Side-chain preferences of a minibinder against a bacterial DNA polymerase beta domain

A phenylalanine, set beside a leucine on one of the target's helices, is the most distinctive residue of the site considered here. The target is a bacterial DNA polymerase beta domain protein region, and the binder is an 81-residue helical minibinder. All structures and binding outcomes here are computed, and none has been measured.

Target sequence: MQSTDKLLKTLQDFKQKHAQEYGLLEIGLFGSVARGELKESSDVDVVIRIERPDLFLLAGLKSELEEVLQCPVDIVTYRENMNPFLKRRIDKEALYA

Starting binder sequence: QNRRADRRERNRLRRAVERVIDQFEDPRLKRENKEEAQRLFRLYLAAIRAGDPGSRRLVRRYARRARHFLEFATQELREEQ

A model of the two together, with the target as the first chain:
Amino acid sequence: MQSTDKLLKTLQDFKQKHAQEYGLLEIGLFGSVARGELKESSDVDVVIRIERPDLFLLAGLKSELEEVLQCPVDIVTYRENMNPFLKRRIDKEALYA
Amino acid sequence: QNRRADRRERNRLRRAVERVIDQFEDPRLKRENKEEAQRLFRLYLAAIRAGDPGSRRLVRRYARRARHFLEFATQELREEQ
């Protein structure tokens, strides 16, 4: 697995290239990758904000991110009404591209 | 090059996607996702028919996109309950 800094750079490039296509407002890393606890088998936890979330757009976004990162990706959409424990964790540890 | 196997897989995925969408309670969400699913599976079939190496990569990407949709849609149904 790539380093946290390299993953973040890849997300920065992805955001510049694809933001309009997906209505992507923010993209960041959280979880073990954001804490620097990288393991070969770990999924990369990604938090996003998009203008108009829909399930097919999310499916496409996940597929593209897995391709560019070359590892499994777990996507969470940031919402005001999301799980409050998860929201608090993301607010504290997310590294935004 | 097994276009028949690809069509069988596409048909299995299409049916699974339609079944999940039919479970949504919100009629607007149901309609919008049905329309998007129809577009995806039309493109998927066109890629199967084209058969060139670029189109074969698209077949795999469309299949993966359908599977990811099923993951997100199943999660959505769980949260509605």

Initially, binder E36, A37 and L40, on helix 2, pack against that phenylalanine, target F56. From helix 3, binder F69 covers target L55 and F56, and binder F72 lies against target L58, A59 and K62. Binder H68 hydrogen-bonds to target E66, and binder R61 pairs with target E64 and E67. All substitutions are in the binder, and each variant is compared with the template, the best design so far.

(1) N33F/F69R/E79Q scores far below the template, with no reliable pose. Binder F69 had covered target L55 and F56, whereas N33 and E79 only grazed the target. Placing a charge against hydrophobic side chains is a plausible cause, though the substitutions are not tested separately.

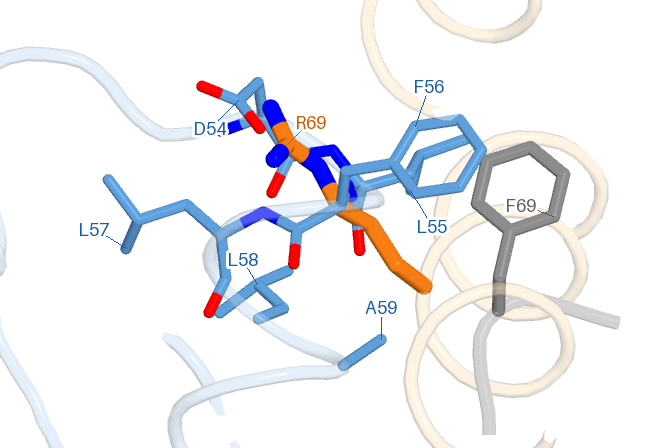
F69R near target L55 and F56, overlaid on the earlier pose, with the old side chain gray, the new one orange and target residues blue. Each close-up shows one of several predicted models, with close polar atoms joined by dashes; a bond that most other predictions lack is treated as absent in the text.

(2) F69M/F72R also falls far below the template, and no complex is confidently predicted. Both of these binder rings had packed against the target helix. Methionine lacks their flat surface, and arginine would bring positive charge near target K62, so either substitution could be responsible.

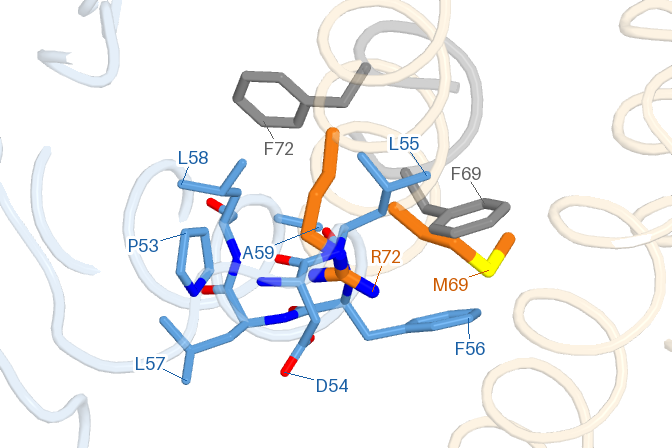
F69M and F72R near target L55, F56, L58 and A59, overlaid on the earlier pose.

(3) E36Q/R65D scores above the template and replaces it. Binder Q36 still packs on target F56, now without a charge. Binder D65 exchanges the arginine's packing on target A59 and G60 for a hydrogen bond to S63. Binder R61 releases target E67 but gains S63 and the G60 backbone, while binder R57 pairs with target E64. These added polar contacts may explain the gain.

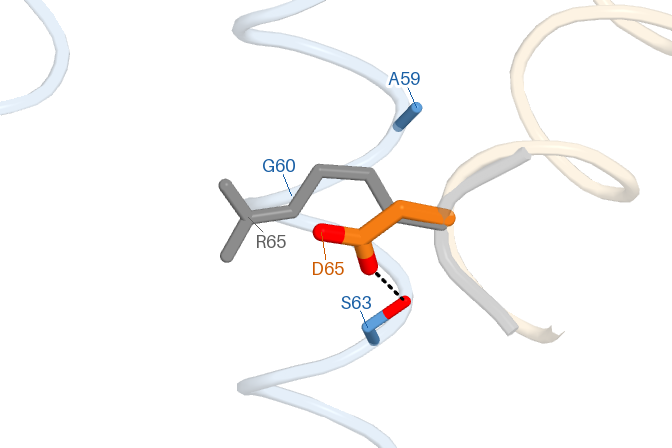
R65D with target A59, G60 and S63.

(4) With R64S/D65N/H68Y, the design drops far below the template and has no dependable pose. Binder R64 had made little contact, but D65 and H68 had hydrogen-bonded to target S63 and E66, respectively. Asparagine may be a poorer partner for the serine, and tyrosine may be too bulky for the histidine's place.

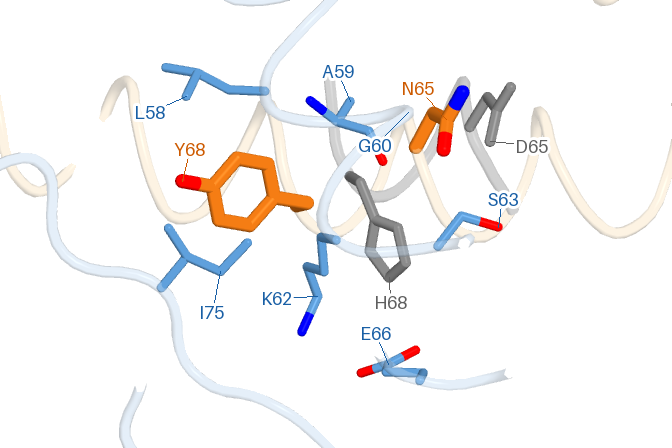
H68Y and D65N with target A59, K62, S63 and E66.

(5) R61V/H68D/F72M ranks far below the template, again without a trustworthy pose. Valine cannot reproduce binder R61's salt bridge to target E64, aspartate would put negative charge near target E66, and methionine removes the ring from target L58, A59 and K62. Their separate costs are unknown.

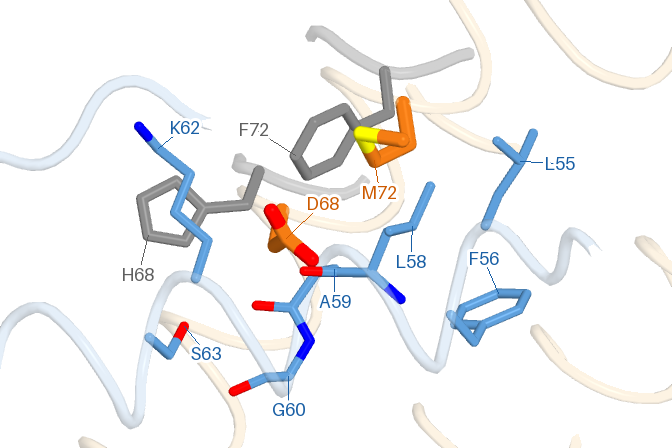
H68D and F72M near target L58, A59, K62 and S63, overlaid on the earlier pose.

(6) Q36N/R61Q, although chemically mild, scores far below the template and leaves the pose uncertain. Binder Q36 had reached target F56, which the shorter asparagine may not do. Glutamine at binder position 61 can still donate hydrogen bonds, but lacks the charge that paired with target E64.

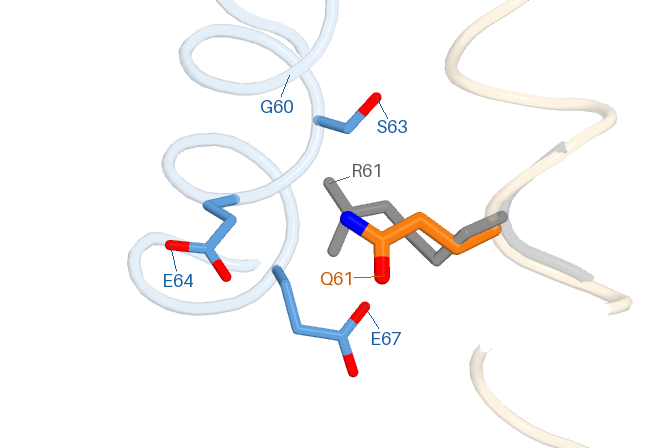
R61Q with target G60, S63, E64 and E67.

(7) N33L/R64H/F72L comes in below the template. Binder position 33 shifts from target F56 to L55, H64 remains marginal, and L72 gains target L55 while losing K62. Binder Q36 and L43 make new contacts, but F24 and A37 lose theirs, and R57 no longer pairs with target E64. The smaller side chain at 72 may contribute, though these mixed changes identify no single cause.

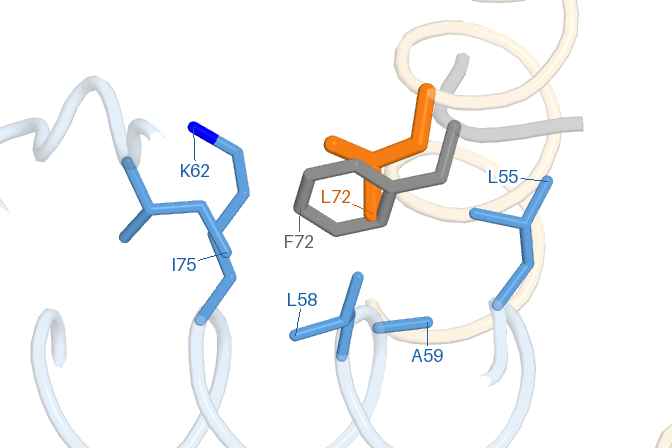
F72L with target L55, L58, A59 and K62.

(8) Q36I/E71D/A73V lands far below the template, with no credible pose. Binder E71 and A73 had scarcely met the target, whereas Q36 lay against target F56. Branched isoleucine may fit poorly there, or valine may crowd the binder's own helices.

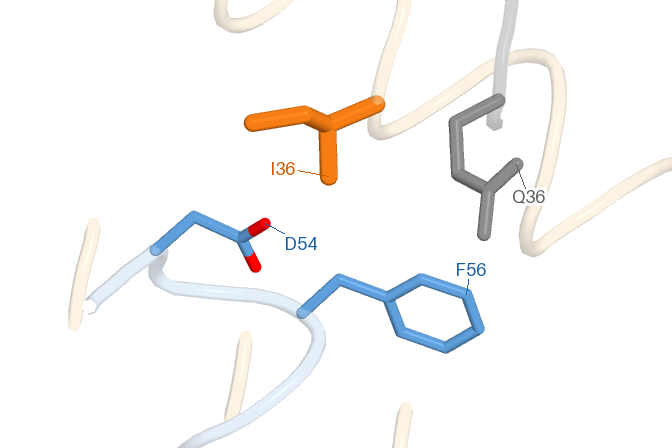
Q36I with target D54 and F56.

(9) N33I/D65I scores above the template and is carried forward. Binder I33 packs on target L55 instead of F56. Binder I65 gives up the hydrogen bond to target S63 and covers F56, A59 and G60, a largely nonpolar surface that plausibly suits it. Binder Q36 moves from target F56 to D54 and the L55 backbone, and binder R39 pairs with target D54. Together these appear to outweigh lost packing by binder F24 and A37.

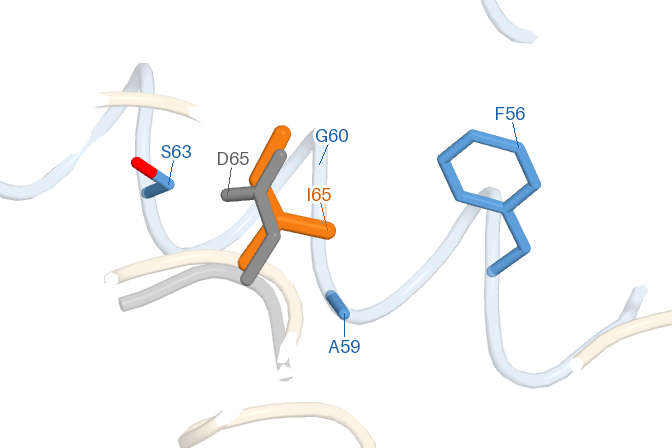
D65I with target F56, A59, G60 and S63.

(10) For F69Y/E71M, the score is below the template's. Binder Y69 retains target L55 and F56, and M71 packs on target K62, which glutamate had only brushed. However, binder E76 loses its packing on target L55 and its salt bridge to R79. That loss, or a hydroxyl in nonpolar surroundings, may account for the decline.

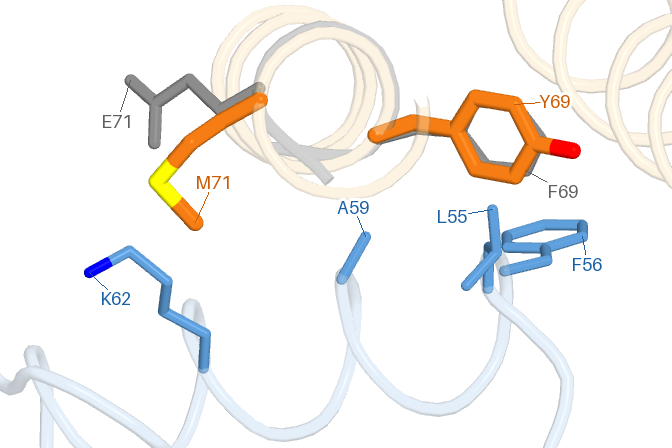
F69Y and E71M with target L55, F56, A59 and K62.

(11) I33T/I65V/F69Y scores far below the template, and the pose is no longer reliable. All three binder positions had packed on target L55 or F56, and each becomes smaller or more polar. Since F69Y retained a pose in the preceding variant, trimming the isoleucines probably adds to the damage.

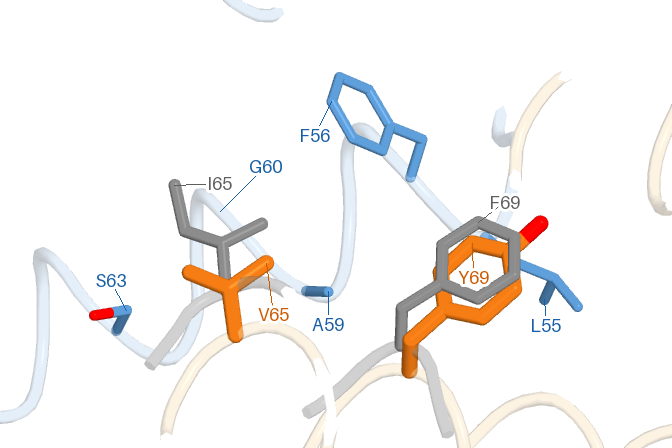
F69Y and I65V with target L55, F56, A59 and G60.

(12) L40F/R61F places far below the template. Binder F40 still contacts target F56, but F61 packs on target E21 and Y22 in place of the arginine's salt bridges to E64 and E67. Binder R39 and L43 lose their contacts, while A37 regains target F56. The binder appears to have shifted, perhaps through added bulk and lost charge pairing.

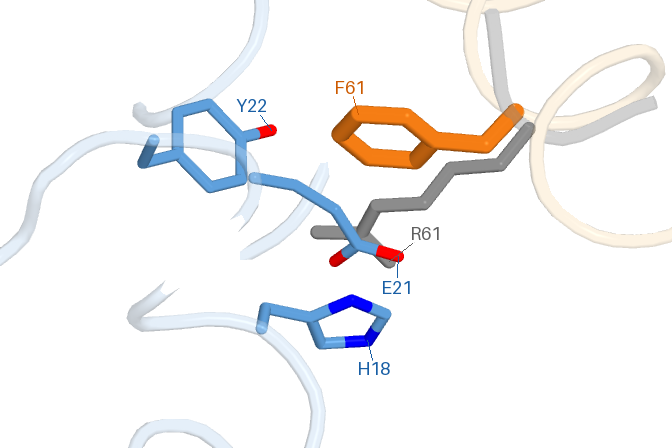
R61F with target H18, E21 and Y22, the old binder overlaid on the new pose.

(13) R61Y/F72Y yields a score below the template's. Binder Y61 only skims target G60 and S63, leaving the arginine's salt bridges unreplaced, and Y72 keeps target L58, A59 and K62 but loses L55. Binder I65 also loses target G60, and binder H68 its hydrogen bond to E66, suggesting a looser fit along helix 3.

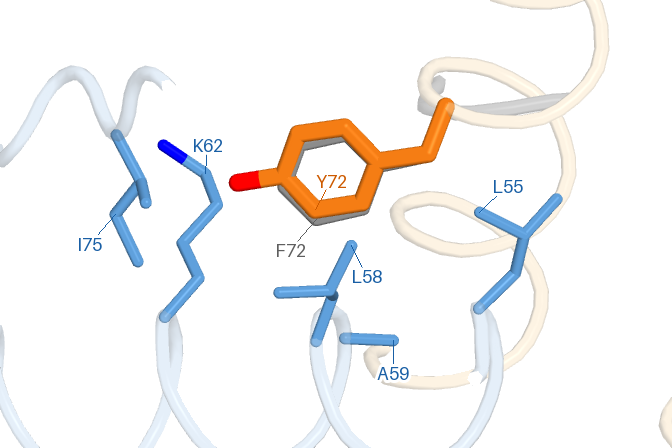
F72Y with target L55, L58, A59 and K62.

(14) R64K/I65D/H68N scores above the template and succeeds it. Binder K64 pairs with target E66, where arginine had engaged S63 and E67. Binder D65 trades some nonpolar packing for a hydrogen bond to target S63. Binder N68 replaces the histidine's bond to target E66 with bonds to S63 and the A59 backbone. Binder R61 regains target S63 and the G60 backbone, although binder R39 loses target D54. The benefit plausibly comes from this network around the serine, and cannot be assigned to one substitution.

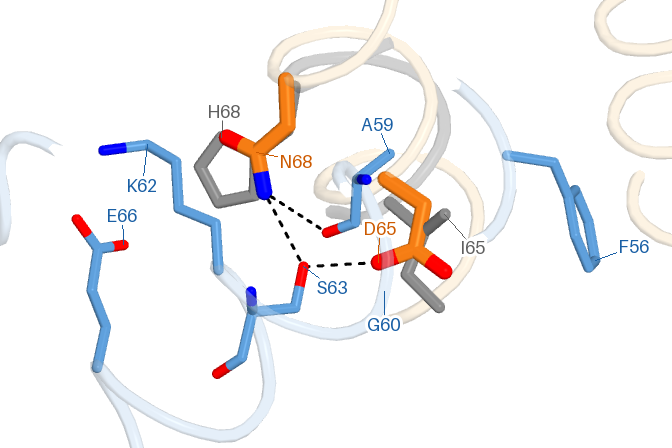
H68N and I65D with target A59, K62, S63 and E66.

(15) E76L/E79K sinks far below the template, with no convincing pose. Both binder glutamates had formed salt bridges with target R79. Leucine removes one charge and lysine reverses the other, probably turning attraction into repulsion.

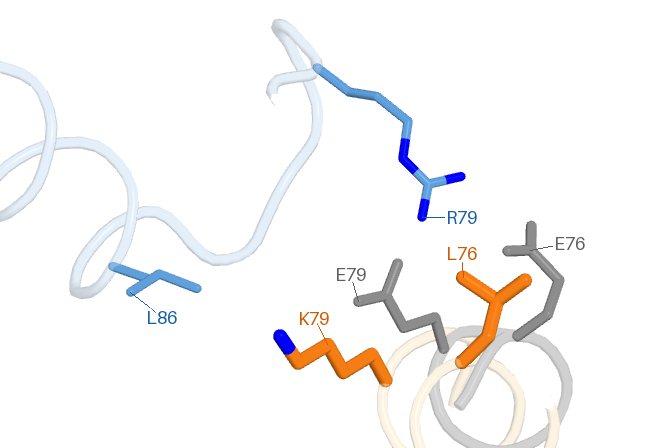
E76L and E79K near target R79 and L86, overlaid on the earlier pose.

(16) Q36T/N68Q/E71R scores far below the template and gives no dependable complex. Threonine may be too short to reach the target L55 backbone as binder Q36 did, and glutamine too long to preserve binder N68's hydrogen bonds. Binder E71 had sat near the like-charged target D74, but any relief from arginine does not rescue the combination.

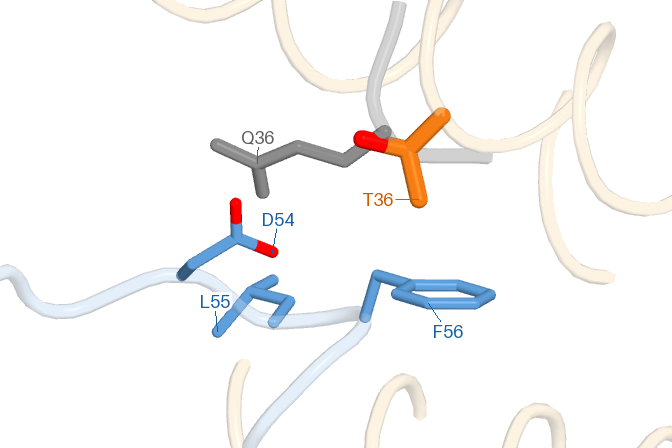
Q36T near target D54, L55 and F56, overlaid on the earlier pose.

Variant 14 is the best design overall. It carries N33I/E36Q/R64K/R65D/H68N, scores far above the starting binder and has a confidently predicted interface.

Final binder sequence: QNRRADRRERNRLRRAVERVIDQFEDPRLKREIKEQAQRLFRLYLAAIRAGDPGSRRLVRRYAKDARNFLEFATQELREEQ

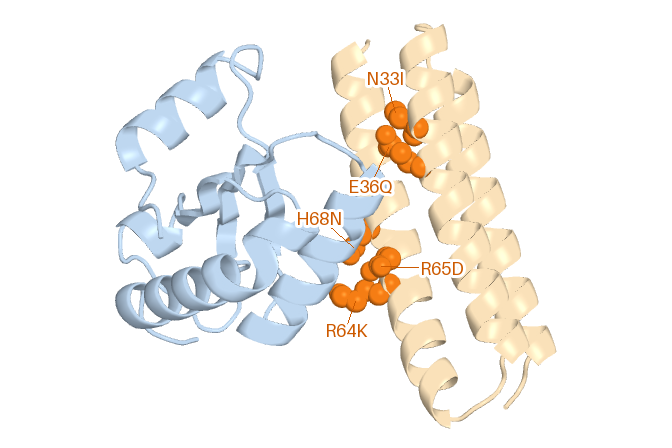
The final complex, with the target pale blue, the binder pale orange and side chains that differ from the start as orange spheres.

The predictions favor close nonpolar packing around target L55, F56, L58 and A59, supplied by binder I33, L40, L43, F69 and F72. Every variant replacing either phenylalanine scores lower, even with tyrosine, though always alongside other substitutions. At binder position 36, glutamine reaches target D54 and the L55 backbone, and variants with shorter or branched residues fare poorly.

Around target S63, the predictions favor compact hydrogen-bonding side chains, namely binder D65 and N68, although isoleucine at 65 also serves through packing. Complementary charges flank this region: binder R61 and K64 meet target E64 and E66, and binder E76 and E79 meet target R79. For predicted binding, the changes to avoid are charged replacements for the two phenylalanines, neutral residues at binder position 61, and loss of the acidic pair facing target R79.